# Mutating a nanobody against ATP synthase subunit delta

Target, ATP synthase subunit delta from Eubacteriales: MAELVSKRYASALFELAFEEQKHHKVQEELAFIRSCIEDEPSFFELLKSPLITADEKKDIISNIFRDRVCMEVLNFLYIIIDKGREAYIKDIVNEYILLVDSVQNKVDAVAITAVPMEKQDLLMLQANLSKSSGKNIQLQNQVDPTIIGGVLVKIGDKVIDGTIKNRLATMQEQLSKILV

Starting nanobody: QVQLVESGGGLVQPGGSLRLSCAASGSISNSLLMGWYRQAPGKQRELVAHIYRGGQIEYADSVKGRFTISRDNAKNTVYLQMNSLKPEDTAVYYCNEIDLYRAGRPGIDVSDFVSWGQGTQVTVSS

The predicted pose of the binder on its target:
């Protein structure tokens, strides 16, 4: 529940900031807000308190942040207050940072197979390739009936040939090294 | 800047009582909140009680029914009456104030309108 809420809020801000090419600036501003809350626990308790009205919280936020963050971030904090989501601010910042990281590492790739891949197999291959490459792989499946078993993966300008055809060539190369 | 000085800490047996005082160097009548926090060794500082300018009070769940916060604006003093003390109440207790008017320019740092005392030790031992 808390993770879903934090992802939703972070995604909304990220989409706005990314469209305007401000996503790194917004990241810096959110990190600053997080540090204020972490460095001063009585301030965070004040923001979370149901005994302070939303208007009072917004006045406090405006006094502190108006000259330190862009209008989009300031308005975003107002929305968090209006929705009573103040307790999630740190989690929202953390999710936003993950979104910035994922876009910087995104790579499109194609898995070429003789028959269509099951969706679950495609997702598993995508996850494995992402883990091994350190990139955020976005994998699509293309069907090419001329493939002799296995999977041919194209990542950017690199090709990984897991077909039976390539296994034979690999075996021949290994035998060449042994037989000198 | 208001200075906050805590007193009234000490060694007490379980089930005993202590009354903490926090004397402020200036007026607290316009403070948005006054409060008590505590920090046990190796732990983060945690909220014990807040008292707001309008008289509303909030307590941490762990102390509800045992602790009472009050203030005397004429004496610029905040009190914490601690009853039915337990070993887990052992900590340094810090007085806290937030006063937006004292630091009330736009663009202020949070640290400019938050004040802390130096703390008073409370030890509850068998």
């Amino acid at each position: 529940m808390a993770e879903l809420v934090s992802k939703r809020y972070a995604s909304a801000l990220f989409e706005l900031a990314f469209e305007e090419q401000k996503h790194h600036k917004v990241q810096e501003e959110l990190a600053f807000i997080r540090s204020c809350i972490e460095d001063e626990p009585s301030f965070f308790e004040l923001l979370k308190s149901p005994l302070i009205t939303a208007d009072e919280k917004k006045d406090i936020i405006s006094n502190i942040f108006r000259d330190r963050v862009c209008m989009e971030v300031l308005n975003f904090l107002y929305i968090i207050i209006d929705k009573g989501r103040e307790a999630y601010i740190k989690d929202i910042v953390n999710e936003y940072i993950l979104l910035v990281d994922s876009v910087q590492n995104k790579v499109d790739a194609v898995a070429i197979t003789a028959v269509p891949m099951e969706k679950q197999d495609l997702l598993m291959l995508q996850a494995n390739l992402s883990k091994s490459s350190g990139k955020n792989i976005q994998l699509q499946n293309q069907v090419d009936p001329t493939i002799i078993g296995g999977v041919l993966v194209k990542i950017g300008d690199k090709v990984i040939d897991g077909t039976i055809k390539n296994r034979l060539a690999t075996m021949q190369e290994q035998l060449s090294k042994i037989l000198v | 800047q208001v200075q906050l000085v805590e007193s009234g800490g000490g060694l007490v047996q379980p089930g005993g009582s202590l009354r903490l005082s926090c004397a402020a160097s200036g007026s607290i009548s316009n403070s948005l909140l006054m409060g008590w926090y505590r920090q046990a060794p190796g732990k983060q500082r945690e909220l014990v009680a807040h008292i707001y300018r309008g008289g509303q009070i909030e307590y941490a769940d762990s102390v509800k029914g045992r602790f009472t916060i009050s203030r005397d604006n004429a004496k610029n003093t905040v009190y914490l009456q601690m009853n039915s003390l337990k070993p887990e109440d052992t900590a340094v207790y810090y007085c806290n104030e937030i006063d937006l008017y004292r630091a009330g320019r736009p663009g202020i740092d949070v640290s400019d309108f938050v004040s802390w005392g130096q703390g008073t030790q409370v030890t509850v031992s068998s």

The target site combines helical residues, including Ser42, Phe43, Leu46, Ile60, Asn63 and Ile64, with loop residues such as Glu40, Leu51, Ile52 and Arg68. The nanobody meets it with all three binding loops (CDRs) and part of its framework. Numbering runs sequentially along each chain, without an antibody scheme.

All structures here are computed, and every verdict on binding derives from them rather than from measurement. Each trial mutates the baseline, the best design so far.

## Trial 1: M34T+V110P

Problem: What follows from threonine in CDR1 together with proline in CDR3?

Solution: The prediction is essentially unchanged, so the baseline stays. Neither residue at binder position 34 steadily contacts the target. Pro110 keeps valine's contacts with target Glu40 and Phe43 but loses Ile64. Binder Phe113 gains target Phe43, while binder Glu58 and Gly107 lose hydrogen bonds.

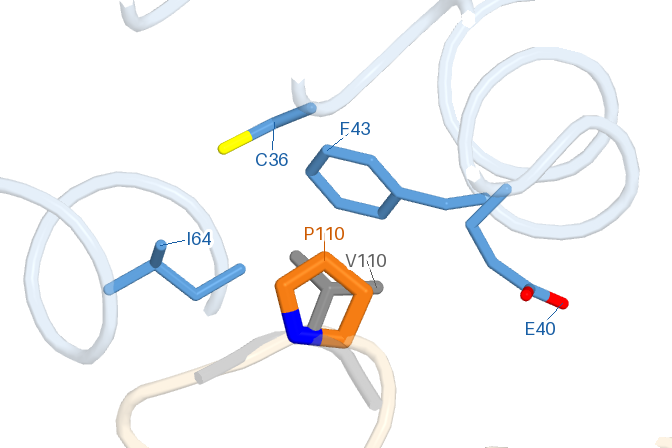
V110P beside target Cys36, Glu40, Phe43 and Ile64, with the old side chain gray, the new one orange and the target blue. The close-ups each come from a single predicted structure, whose polar contacts are dashed; the text counts only contacts that most of the models share.

## Trial 2: V110P

Problem: How does the proline fare alone?

Solution: This design is expected to be a stronger binder and becomes the baseline. Pro110 retains target Glu40, Phe43 and Ile64 and adds Cys36, while binder Phe113 again reaches Phe43. The ring may both fit this largely nonpolar patch and stiffen CDR3. M34T apparently cancelled that benefit.

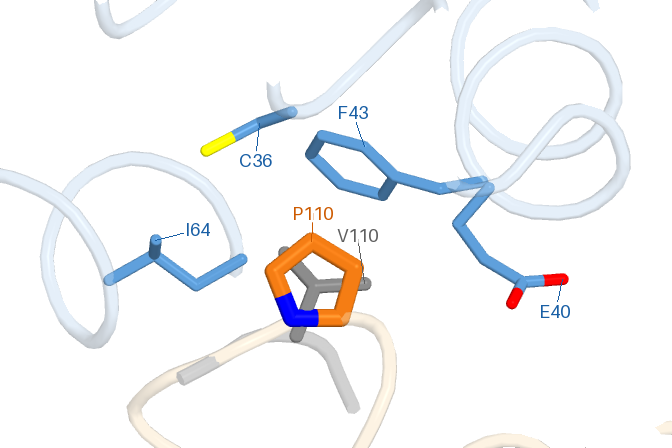
V110P with target Cys36, Glu40, Phe43 and Ile64.

## Trial 3: G107K+F113I

Problem: What if CDR3 gains a lysine and trades an aromatic ring for isoleucine?

Solution: The pair comes out behind in the prediction. Binder Phe113 rested against target Phe43 and Ile64, whereas isoleucine only grazes Ile64. Lys107, like the glycine, makes marginal contact, now with the like-charged target Arg68. Either mutation could be responsible.

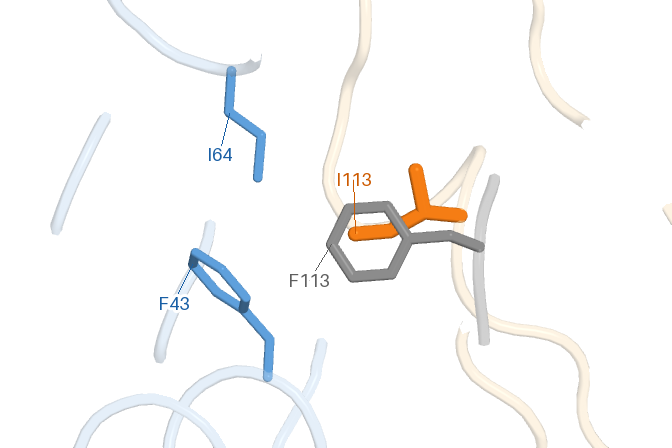
F113I with target Phe43 and Ile64.

## Trial 4: L33A+P110G

Problem: What does shrinking one side chain in CDR1 and removing another in CDR3 do?

Solution: A far weaker binder is expected, and the model cannot place it reliably. Binder Leu33 only brushed target Leu46, while Pro110 was well seated. Losing proline's packing and rigidity is a plausible cause, but L33A may contribute.

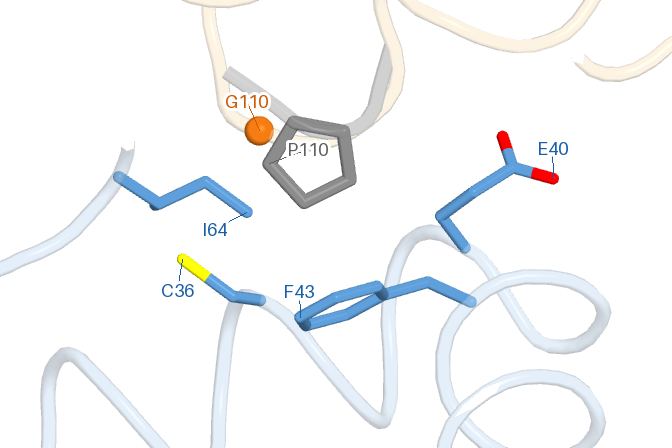
P110G laid onto the baseline's pose, with target Cys36, Glu40, Phe43 and Ile64.

## Trial 5: L32W

Problem: How does a bulky tryptophan do in CDR1?

Solution: It falls behind in the prediction. Binder Leu32 lay against target Leu46, and tryptophan adds Ile52, Glu56 and Ile60. In CDR3, Gly107 gains a backbone hydrogen bond and Ile108 loses one. The contacts leave the decline unexplained: touching more need not mean fitting better.

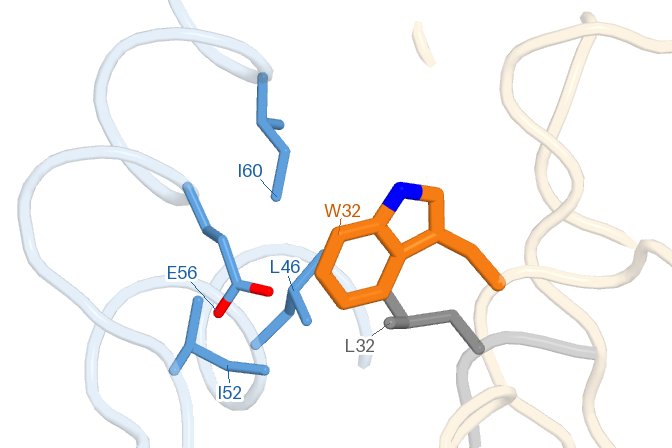
L32W with target Leu46, Ile52, Glu56 and Ile60.

## Trial 6: P110L

Problem: Can leucine stand in for the CDR3 proline?

Solution: The leucine variant is expected to be a weaker binder. It touches the same target residues, yet binder Phe113 loses target Phe43, and new contacts elsewhere do not compensate. This suggests that proline's shape or backbone restraint matters beyond hydrophobicity.

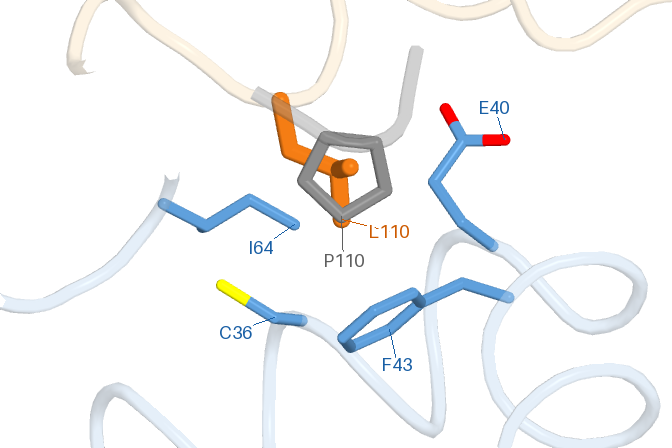
P110L with target Cys36, Glu40, Phe43 and Ile64.

## Trial 7: V114D

Problem: What happens when aspartate replaces a valine late in CDR3?

Solution: The design comes out far behind in the prediction, with no dependable binding geometry. Binder Val114 leaned on target Glu40. Aspartate probably sacrifices that packing and sets two negative charges side by side.

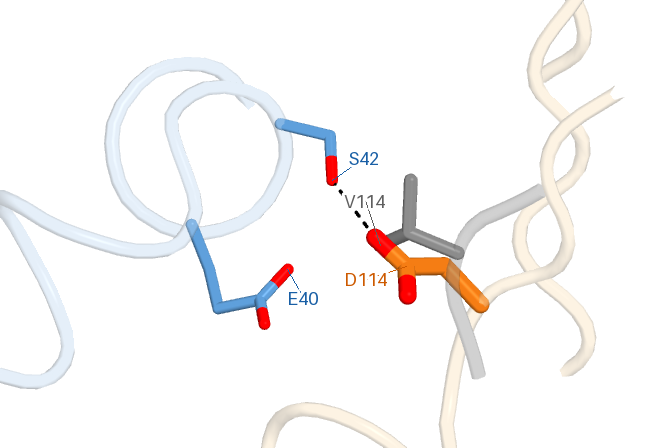
V114D with target Glu40 and Ser42.

## Trial 8: D109L

Problem: What about swapping a CDR3 aspartate for leucine?

Solution: It comes out ahead in the prediction and is carried forward. Binder Asp109 formed a salt bridge with target Arg68 at the start, but hardly touches it in the baseline. Leucine settles against that arginine, plausibly along its nonpolar stem. Binder Gly107 also regains backbone hydrogen bonds to target Asn63 and Arg68.

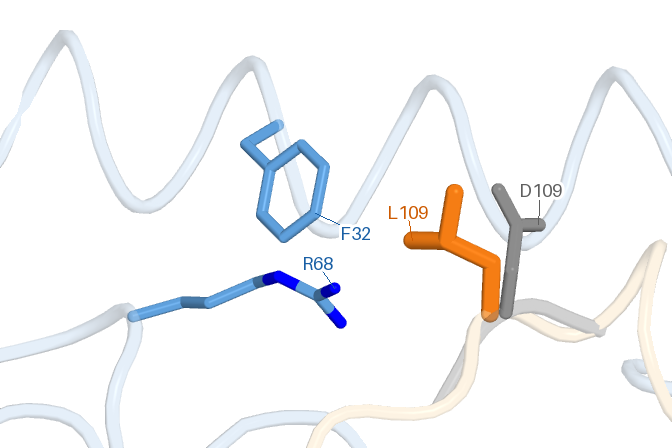
D109L with target Phe32 and Arg68.

## Trial 9: I108P+L109D

Problem: How does another CDR3 proline fare with the aspartate restored?

Solution: Weaker binding is predicted. Binder Ile108 made a backbone hydrogen bond to target Arg68, which Pro108 only skims, as does Asp109. Binder Tyr52 and Asn96 also lose hydrogen bonds. Undoing D109L probably hurts, so proline's own effect is uncertain.

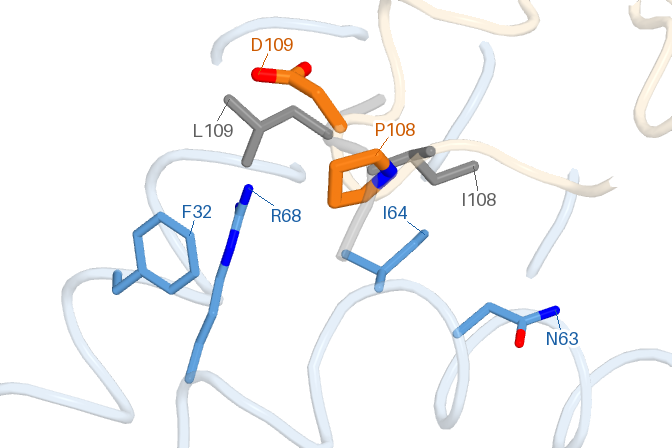
I108P+L109D with target Phe32, Asn63, Ile64 and Arg68.

## Trial 10: P110E

Problem: How does glutamate do in place of the CDR3 proline?

Solution: This variant is expected to be a much weaker binder, and its placement is unreliable. A carboxylate likely suits neither the nonpolar Cys36, Phe43 and Ile64 of the target nor its acidic Glu40. Proline's restraint is gone too.

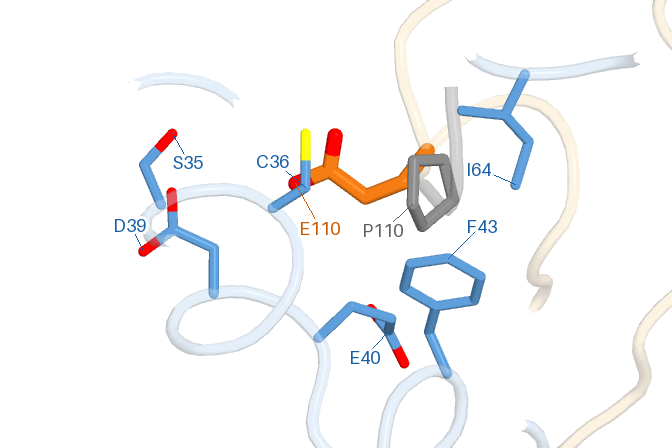
P110E with target Ser35, Cys36, Asp39, Glu40, Phe43 and Ile64.

## Trial 11: Y52Q

Problem: What does glutamine do in place of a CDR2 tyrosine?

Solution: The prediction puts it ahead, making it the baseline. Binder Tyr52 hydrogen-bonded to target Ser49 and touched Leu51 and Ile52; glutamine keeps only Leu51. However, binder Leu32 and Leu33 now reach target Ile52. Perhaps the slimmer side chain lets CDR1 settle closer.

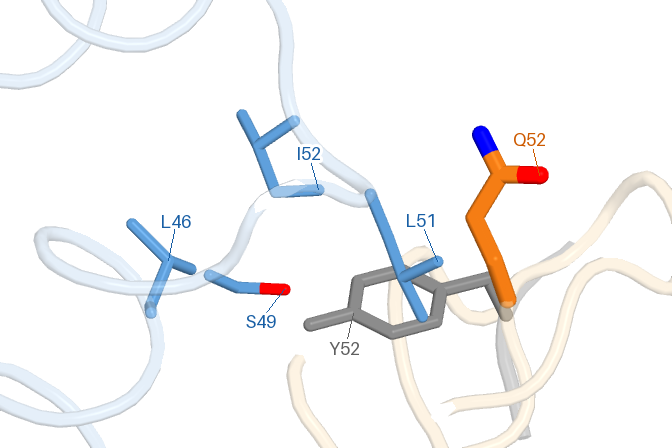
Y52Q with target Leu46, Ser49, Leu51 and Ile52.

## Trial 12: A103S

Problem: Does adding a hydroxyl to a CDR3 alanine matter?

Solution: The two are about level in the prediction, and alanine stays. Binder Ala103 made a backbone hydrogen bond to target Asn63, while serine has no lasting contact. Binder Asn96 also loses its bond to target Ser42. Why these losses cost so little is unclear.

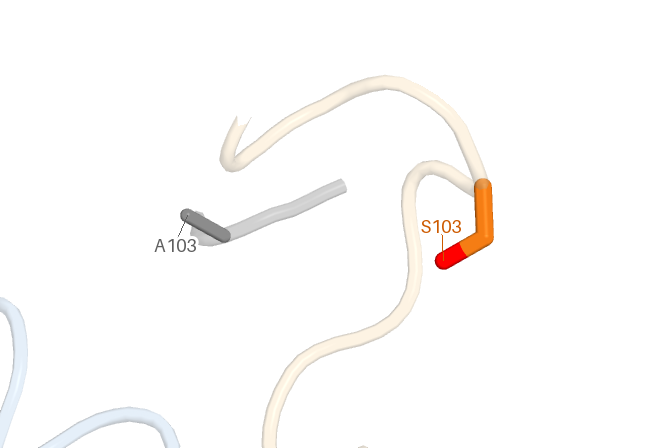
A103S, with the old binder laid onto the new pose and no target residue near enough to draw.

## Trial 13: A103V+G104R

Problem: What comes of enlarging two neighbouring CDR3 residues?

Solution: A stronger binder is expected, and both mutations are kept. Both positions retain backbone hydrogen bonds to target Asn63, and Val103 adds nonpolar contact with target Ile60. Binder Tyr37 and Val114 gain contacts with target Ser42, though binder Ile108 loses its bond to Arg68. Valine's packing is a plausible explanation, but neither mutation is tested alone.

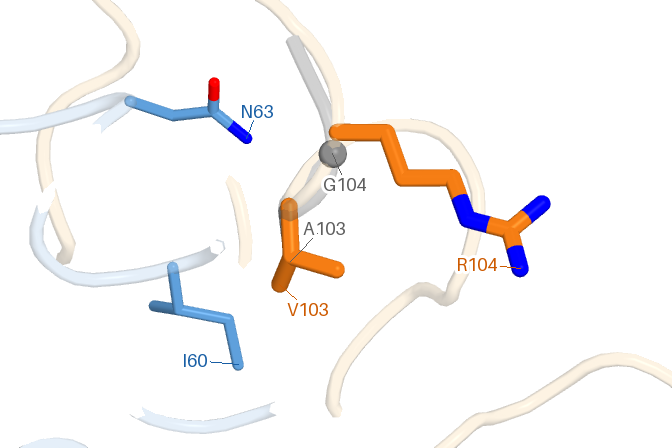
A103V+G104R with target Ile60 and Asn63.

## Trial 14: N96G

Problem: What if the asparagine at the base of CDR3 becomes glycine?

Solution: The variant lands far behind in the prediction, without a trustworthy pose. Binder Asn96 hydrogen-bonded to target Ser42. That bond vanished harmlessly in trial 12, so glycine may also leave a gap or loosen the loop's base.

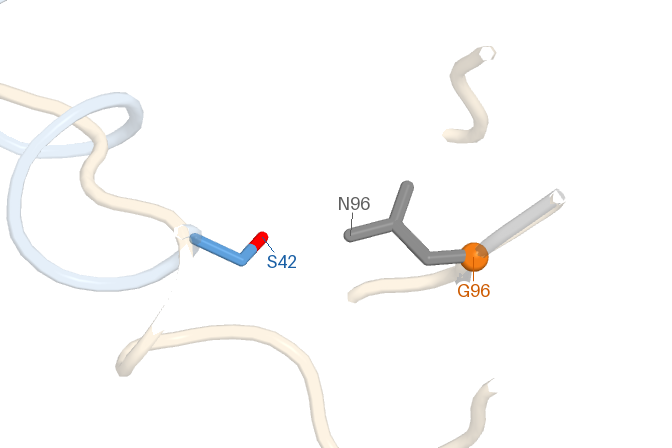
N96G laid onto the baseline's pose, with target Ser42.

## Trial 15: I57V

Problem: What does trimming a CDR2 isoleucine to valine do?

Solution: Predicted binding is much the same, and the baseline stands. Either side chain only brushes target Leu51, so the missing carbon probably has little to contribute.

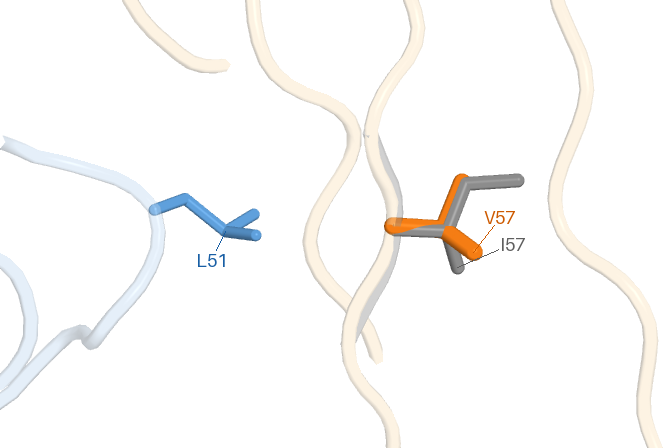
I57V with target Leu51.

## The final design

The best design, from trial 13, carries Y52Q+A103V+G104R+D109L+V110P. It is expected to be a far stronger binder than the start, and its interface is modelled with confidence.

Final nanobody: QVQLVESGGGLVQPGGSLRLSCAASGSISNSLLMGWYRQAPGKQRELVAHIQRGGQIEYADSVKGRFTISRDNAKNTVYLQMNSLKPEDTAVYYCNEIDLYRVRRPGILPSDFVSWGQGTQVTVSS

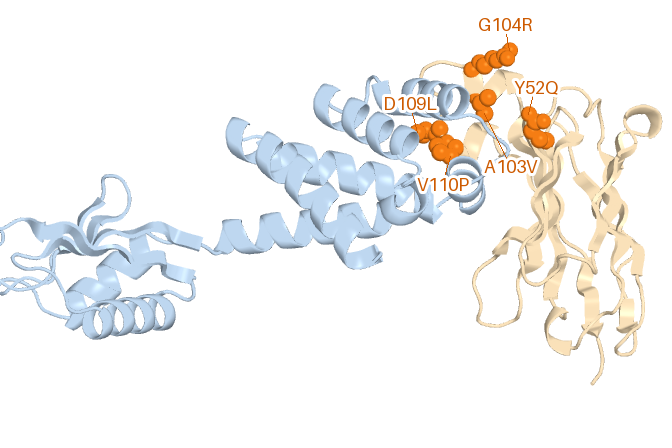
The whole final complex, with the target pale blue, the binder pale orange and side chains that differ from the start as orange spheres.

## What this target wants

The predictions favor a nonpolar CDR3 face. Binder position 110 does best as proline, against target Cys36, Glu40, Phe43 and Ile64, with Phe113 alongside. Leucine at 109 suits target Arg68 better than aspartate, and valine at 114 suits Glu40. Val103, kept together with Arg104, reaches target Ile60.

Polar contacts surround this face. Binder Asn96 and Tyr37 hydrogen-bond to target Ser42, Trp116 to Glu40, Glu58 to Ser49, and the CDR3 backbone to Asn63 and Arg68. Near target Leu51 and Ile52, the predictions prefer moderate size: glutamine over tyrosine at binder position 52, and leucine over tryptophan at 32.

Above all, they disfavor acidic side chains at binder positions 110 and 114, near target Glu40, and glycine at 96.